# Editing a minibinder against an AlpA family protein

The target is an AlpA family phage regulatory protein from Betaproteobacteria, possibly a single domain of it.

Target sequence: MLQISRSTAQAPTPALEKVPAAARRMGCSISGVYREIRAKRLGPLVKLSARSSALPSASVDSWIAARIAEAKQNTTGEKTDSAV

Its binding site includes Pro20, Arg24, Ile30, Ser31, Tyr34, Arg35 and Arg38 in helices, and Lys18, Ser29 and Arg51 in loops. The binder is a 93-residue miniprotein.

Starting sequence: SSEEEEEEEDEEIIELFVTYVVNELQQLMEAEGGGEEGARKAFEELVADFDEADKKMLKRSYSKNAKKLRKVLPRKQARWLIKFIKEFIKANQ

Structure prediction before any mutation:
Amino acid sequence: MLQISRSTAQAPTPALEKVPAAARRMGCSISGVYREIRAKRLGPLVKLSARSSALPSASVDSWIAARIAEAKQNTTGEKTDSAV
Amino acid sequence: SSEEEEEEEDEEIIELFVTYVVNELQQLMEAEGGGEEGARKAFEELVADFDEADKKMLKRSYSKNAKKLRKVLPRKQARWLIKFIKEFIKANQ
Repeated sequence: MLQISRSTAQAPTPALEKVPAAARRMGCSISGVYREIRAKRLGPLVKLSARSSALPSASVDSWIAARIAEAKQNTTGEKTDSAV
Repeated sequence: SSEEEEEEEDEEIIELFVTYVVNELQQLMEAEGGGEEGARKAFEELVADFDEADKKMLKRSYSKNAKKLRKVLPRKQARWLIKFIKEFIKANQ
């Protein structure tokens, strides 16, 4: 029987993650994360206490998905404006 | 090229970065107990995840970080942290 140590994060339901963790997942610098927050492409930044903040993990996931979608648009040459 | 527009955007990002650095150091100092060794551990924890862009940003933001740290922290704590920032910048030139 294989014994596996559970010292790593198991599939949790994270609601929030700190900015350095988001930077690692996004593949950018901490300052890059703040650029995306300012641009409203990421966030909101959630205050945990007077001096502590985090990002919704779902927002980081959505940001990543958007970057992948943009890459697919550029490689396929498909350009479609959503008419409103 | 739009170097002036990039510098203005960088200034806004620098202010956000400074707020992050100062708030994070305040929080880490509270956790570490506030002495010089605590300040060292707090600073080391802050910069542990810095990549090259973050190191460059820390260098660009030195004066703003120093000013804000002196404003929001006890004098000794600010002096220790400012010293550590300066040492880190020098070590990473």

Every structure and every effect on binding described here comes from a computer prediction, not a measurement. Each round makes one edit to the template, meaning the best binder so far.

## Round 1: Tyr20Met

Q: What happens when methionine replaces tyrosine in the binder's first helix?

A: The edit is predicted to be neutral, and the template stays. Tyr20 rests against target Pro20, Ile30 and Tyr34, while methionine keeps the latter two, apparently enough to stand in for the ring. Elsewhere, binder Asp49 gains packing with target Arg24, while binder Ile13 leaves target Arg38 and binder Asp54 loses its hydrogen bond to the target's Ser31 backbone.

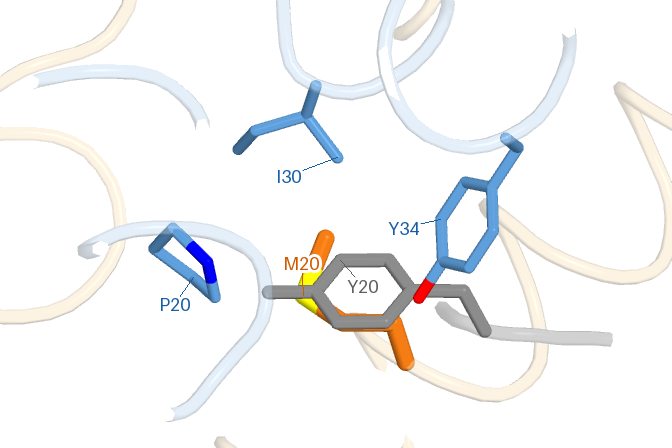
Tyr20Met beside target Pro20, Ile30 and Tyr34, with the old side chain gray, the new one orange and the target's residues blue. In every panel, a dashed line is a polar contact in that particular model; some don't hold up in repeat predictions, and the text doesn't count them.

## Round 2: Tyr20His

Q: How does histidine fare at the same position?

A: This variant is predicted to bind more tightly and becomes the template. The smaller ring preserves the contacts with target Pro20, Ile30 and Tyr34. It also hydrogen-bonds to Tyr34, which probably accounts for the gain.

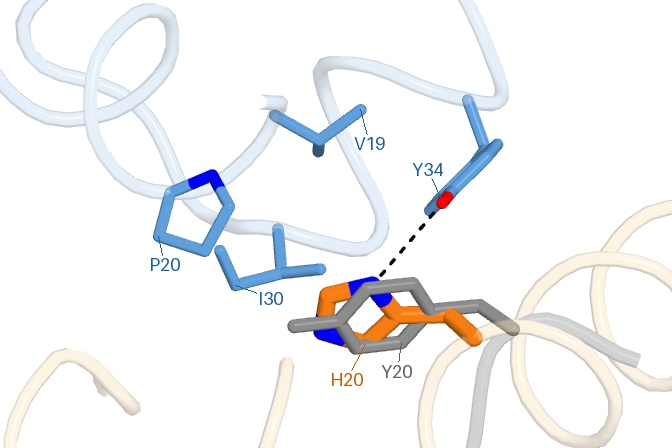
Tyr20His with target Val19, Pro20, Ile30 and Tyr34.

## Round 3: Phe17His

Q: What does histidine do a turn earlier in that helix?

A: Predicted binding is weaker, so Phe17 stays. Both rings touch target Ile30 and Ser31, and binder Ile13 even gains contact with target Tyr34. The contacts do not explain the loss, though a polar ring with no hydrogen bond to the target may suit Ile30 less well.

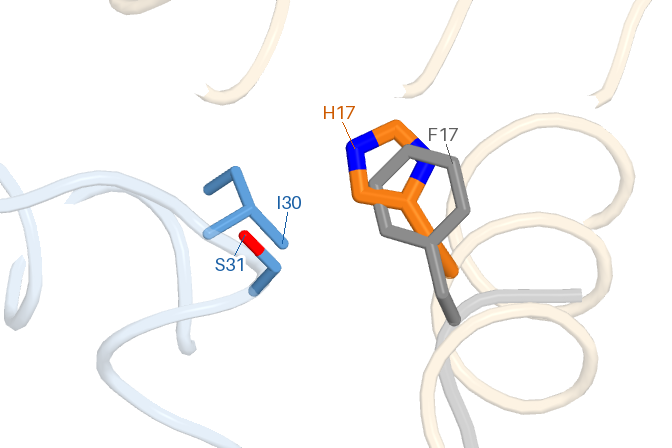
Phe17His with target Ile30 and Ser31.

## Round 4: Asp51Phe

Q: What follows from putting phenylalanine in the loop before the binder's third helix?

A: The variant is predicted to bind much more weakly and is set aside. Asp51 lies against target Ser29, but with phenylalanine the binder cannot be placed reliably. A bulky, nonpolar ring may fit this polar spot poorly or disturb the loop.

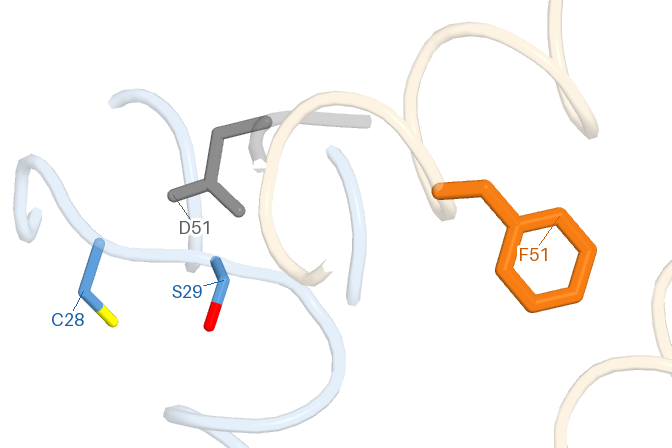
Asp51Phe laid onto the template's pose, with target Cys28 and Ser29.

## Round 5: Asp54Asn

Q: In the binder's third helix, what comes of exchanging aspartate for its amide?

A: The edit is predicted to be strongly deleterious, and Asp54 stays. Aspartate nestles against target Ser29 and Ile30, hydrogen-bonding to the backbone of Ile30 and Ser31 and to the Ser31 side chain. With asparagine, the binder's position becomes uncertain. Since the shapes are similar, charge probably matters: a carboxylate is well suited to accepting hydrogen bonds from backbone NH groups.

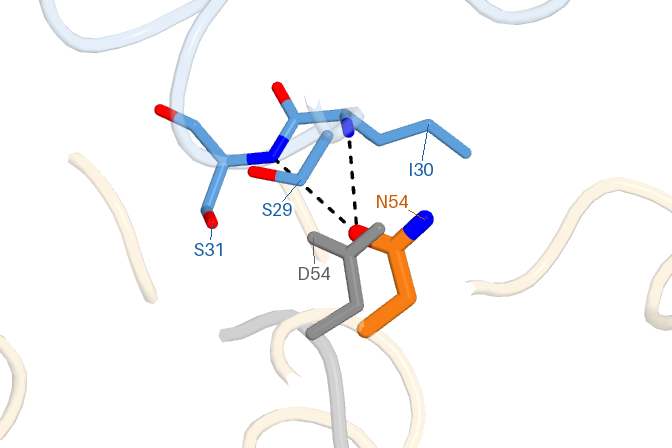
Asp54Asn with target Ser29, Ile30 and Ser31.

## Round 6: Asp54Gly

Q: And if that side chain is removed altogether?

A: Predicted binding is far weaker, leaving the template unchanged. No dependable arrangement of the complex emerges. Glycine cannot supply aspartate's hydrogen bonds to target Ile30 and Ser31, and it may also loosen the binder's helix.

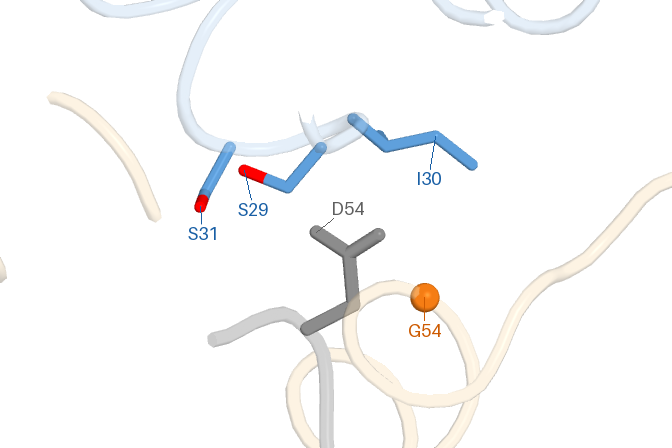
Asp54Gly with target Ser29, Ile30 and Ser31.

## Round 7: Met57Glu

Q: What is the effect of glutamate a turn further along the third helix?

A: The variant is predicted to bind more weakly and is dropped. Methionine leans on target Ser31, which glutamate only grazes. Binder Asp54 loses its side-chain hydrogen bond to Ser31, and binder Gln27 its bond to the target's Arg51 backbone. A second negative charge so near Asp54 may unsettle its bonding.

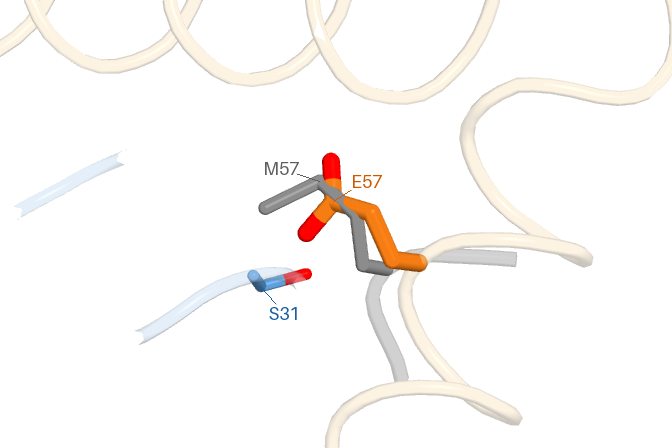
Met57Glu with target Ser31.

## Round 8: Gln27Asp

Q: How does aspartate do at position 27 of the binder's first helix?

A: Predicted binding is about the same, so the template stands. Glutamine's hydrogen bond to the backbone of target Arg51 gives way to a salt bridge with that arginine. Meanwhile, binder Glu24 loses its salt bridge to target Lys18, and these changes may cancel out.

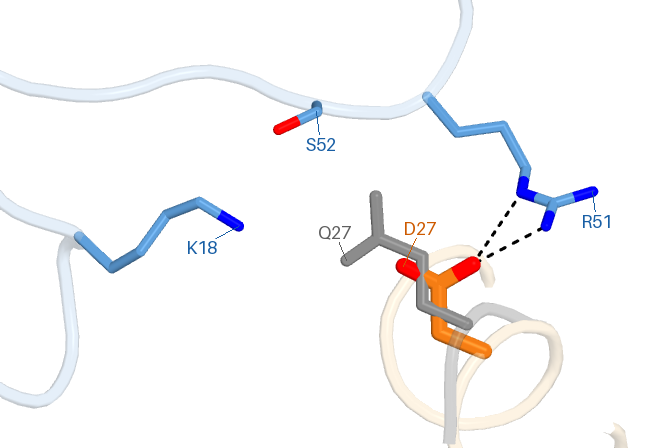
Gln27Asp with target Lys18, Arg51 and Ser52.

## Round 9: Asp54Thr

Q: What happens with threonine at binder position 54?

A: This edit is predicted to be highly deleterious and is not kept. The binder has no trustworthy placement on the target. An uncharged hydroxyl on a branched side chain probably cannot reproduce aspartate's bonds to target Ile30 and Ser31.

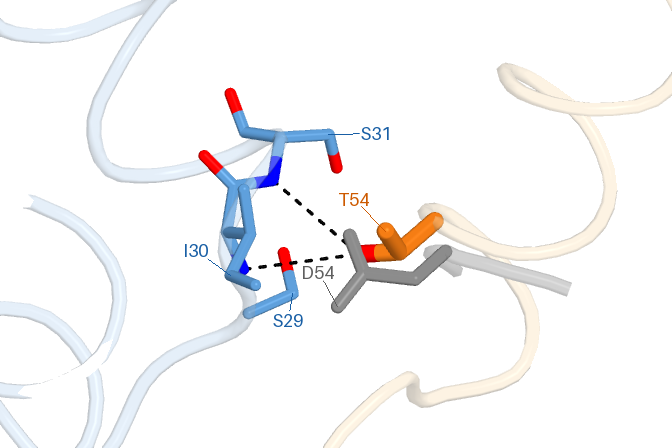
Asp54Thr with target Ser29, Ile30 and Ser31.

## Round 10: Gln27Asn

Q: What if binder Gln27 is shortened by one carbon?

A: Predicted binding is stronger, and Asn27 joins His20 in the template. Asparagine retains the hydrogen bond to the backbone of target Arg51 and adds one to its side chain. Aspartate has similar length but gave no gain, which suggests that the short reach and the amide help in combination.

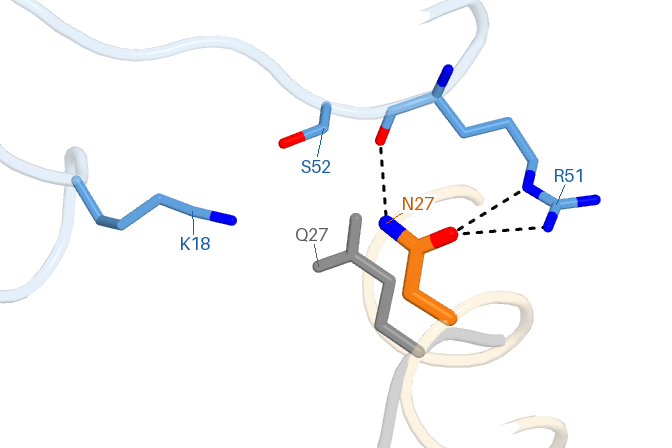
Gln27Asn with target Lys18, Arg51 and Ser52.

## Round 11: Ile13Asn

Q: How does asparagine fare near the start of the binder's first helix?

A: The variant is predicted to bind far more weakly, so Ile13 stays. Isoleucine sits against target Arg35 and Arg38. Asparagine still touches Arg35 and hydrogen-bonds to the backbone of target Ser31 and Arg35, but both it and binder Glu9 lose contact with Arg38. The new bonds apparently cannot replace nonpolar packing, for which arginine's hydrocarbon stem offers a good surface.

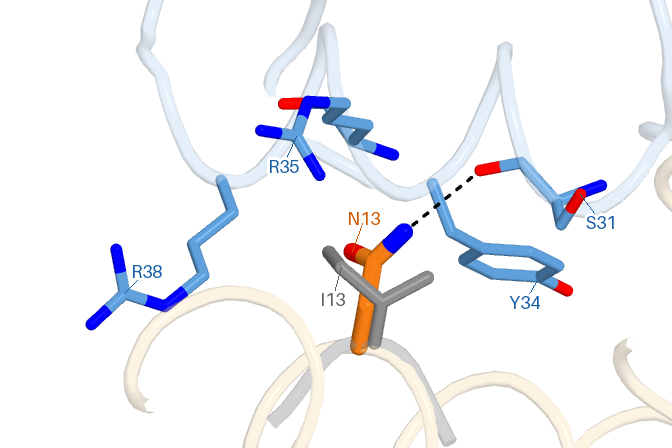
Ile13Asn with target Ser31, Tyr34, Arg35 and Arg38.

## Round 12: Phe50Gly

Q: What comes of replacing the binder's loop residue Phe50 with glycine?

A: The edit is predicted to be deleterious and is discarded. Phenylalanine covers target Ile30, whereas glycine makes no lasting contact with the target. Lost hydrophobic packing is the likely cause, perhaps along with a floppier loop.

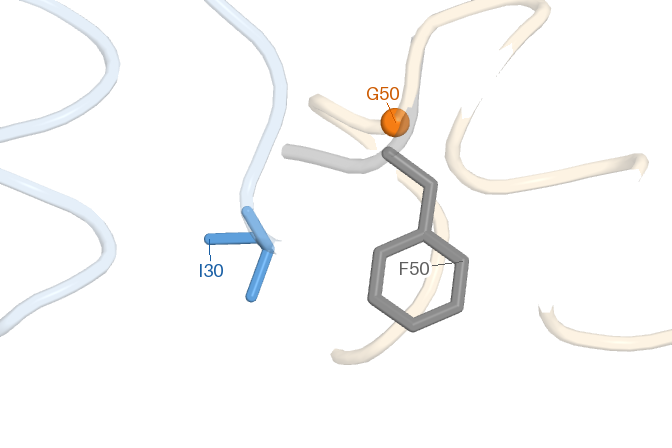
Phe50Gly with target Ile30.

## Round 13: Glu30Ala

Q: What does alanine do in place of Glu30, late in the binder's first helix?

A: The change is predicted to be neutral, and Glu30 remains. Its salt bridge to target Arg51 disappears, and alanine finds no consistent partner. The bridge seems to contribute little, as is common for charge pairs exposed to water.

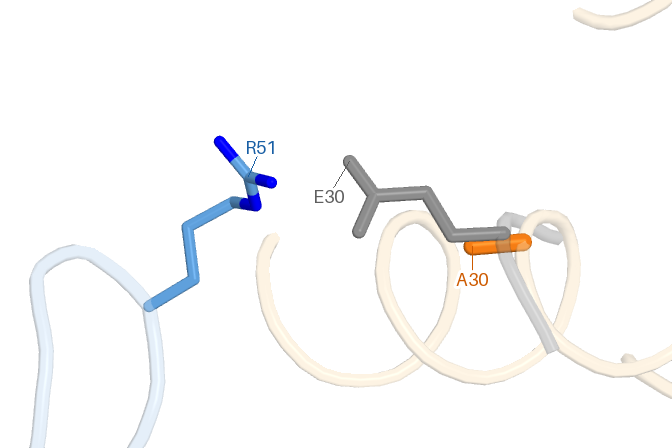
Glu30Ala with target Arg51.

## Round 14: Ile13Val

Q: What happens when binder Ile13 is trimmed to valine?

A: The variant is predicted to bind more tightly, and Val13 enters the template. Valine keeps the contacts with target Arg35 and Arg38 and adds target Tyr34. A smaller, still nonpolar side chain may let the helix settle more snugly. Isoleucine also touched Tyr34 in some earlier designs, however, so that contact is only a partial explanation.

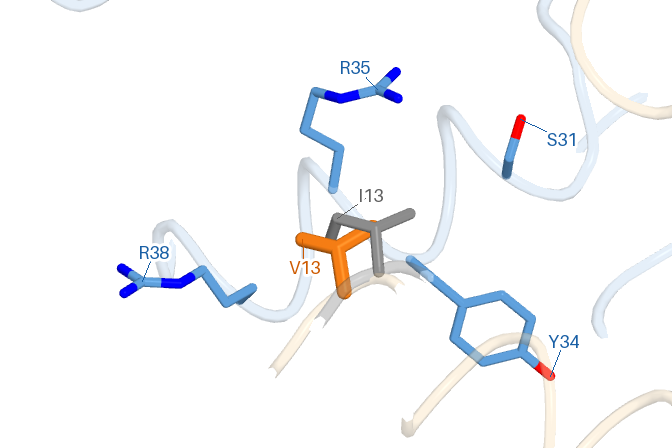
Ile13Val with target Ser31, Tyr34, Arg35 and Arg38.

## Round 15: Asp54Gln

Q: How does glutamine do at binder position 54?

A: Predicted binding is much weaker, and Asp54 is retained. The modelled complex is too uncertain to interpret. Like asparagine, glycine and threonine, glutamine lacks the carboxylate that appears to anchor the binder at target Ile30 and Ser31.

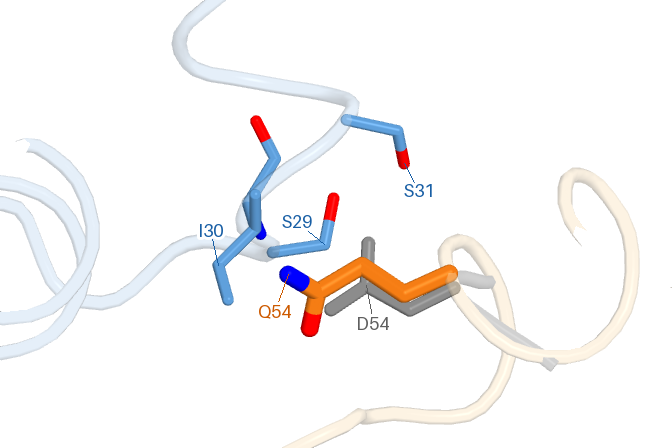
Asp54Gln laid onto the template's pose, with target Ser29, Ile30 and Ser31.

## Round 16: Leu16Met

Q: What is the effect of methionine in place of Leu16 in the binder's first helix?

A: Predicted binding is essentially unchanged, so Leu16 stays. Both hydrophobic side chains meet target Tyr34. Methionine also reaches target Ile37, with no evident benefit.

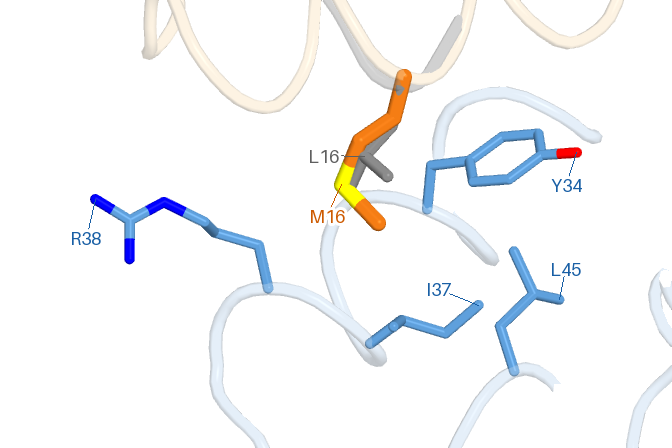
Leu16Met with target Tyr34, Ile37, Arg38 and Leu45.

## The resulting design

The best design carries Ile13Val, Tyr20His and Gln27Asn. It is predicted to bind much more tightly than the starting binder, and its interface is modelled with confidence.

Final sequence: SSEEEEEEEDEEVIELFVTHVVNELQNLMEAEGGGEEGARKAFEELVADFDEADKKMLKRSYSKNAKKLRKVLPRKQARWLIKFIKEFIKANQ

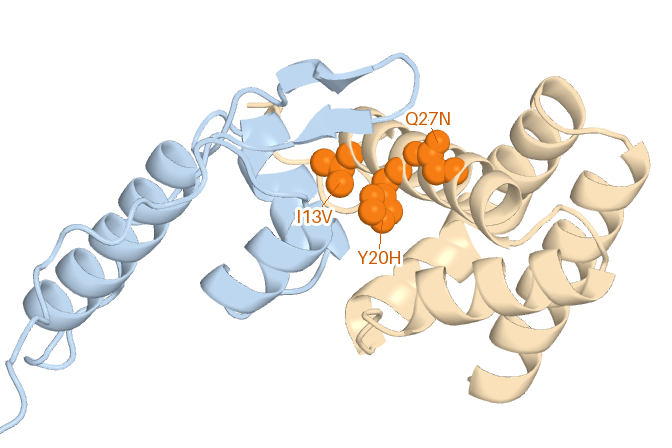
The final complex, with the target pale blue, the binder pale orange and the side chains that differ from the start as orange spheres.

## What this target wants from a binder

The predictions favor aspartate at binder position 54, bonded to target Ile30 and Ser31, with every replacement tried proving very costly. Around it, they favor Phe17 and Phe50 near target Ile30, Met57 against target Ser31, and Asp51 against target Ser29.

Along the binder's first helix, they favor a small nonpolar valine at 13, facing target Tyr34, Arg35 and Arg38. Histidine at 20 both packs against and hydrogen-bonds to target Tyr34, while asparagine at 27 bonds to target Arg51. Position 16 accepts leucine or methionine, and the salt bridge from binder Glu30 appears dispensable.

They argue against losing the carboxylate at binder position 54, adding one at 57, placing a bulky ring at 51, stripping the ring from 50, or making 13 or 17 polar.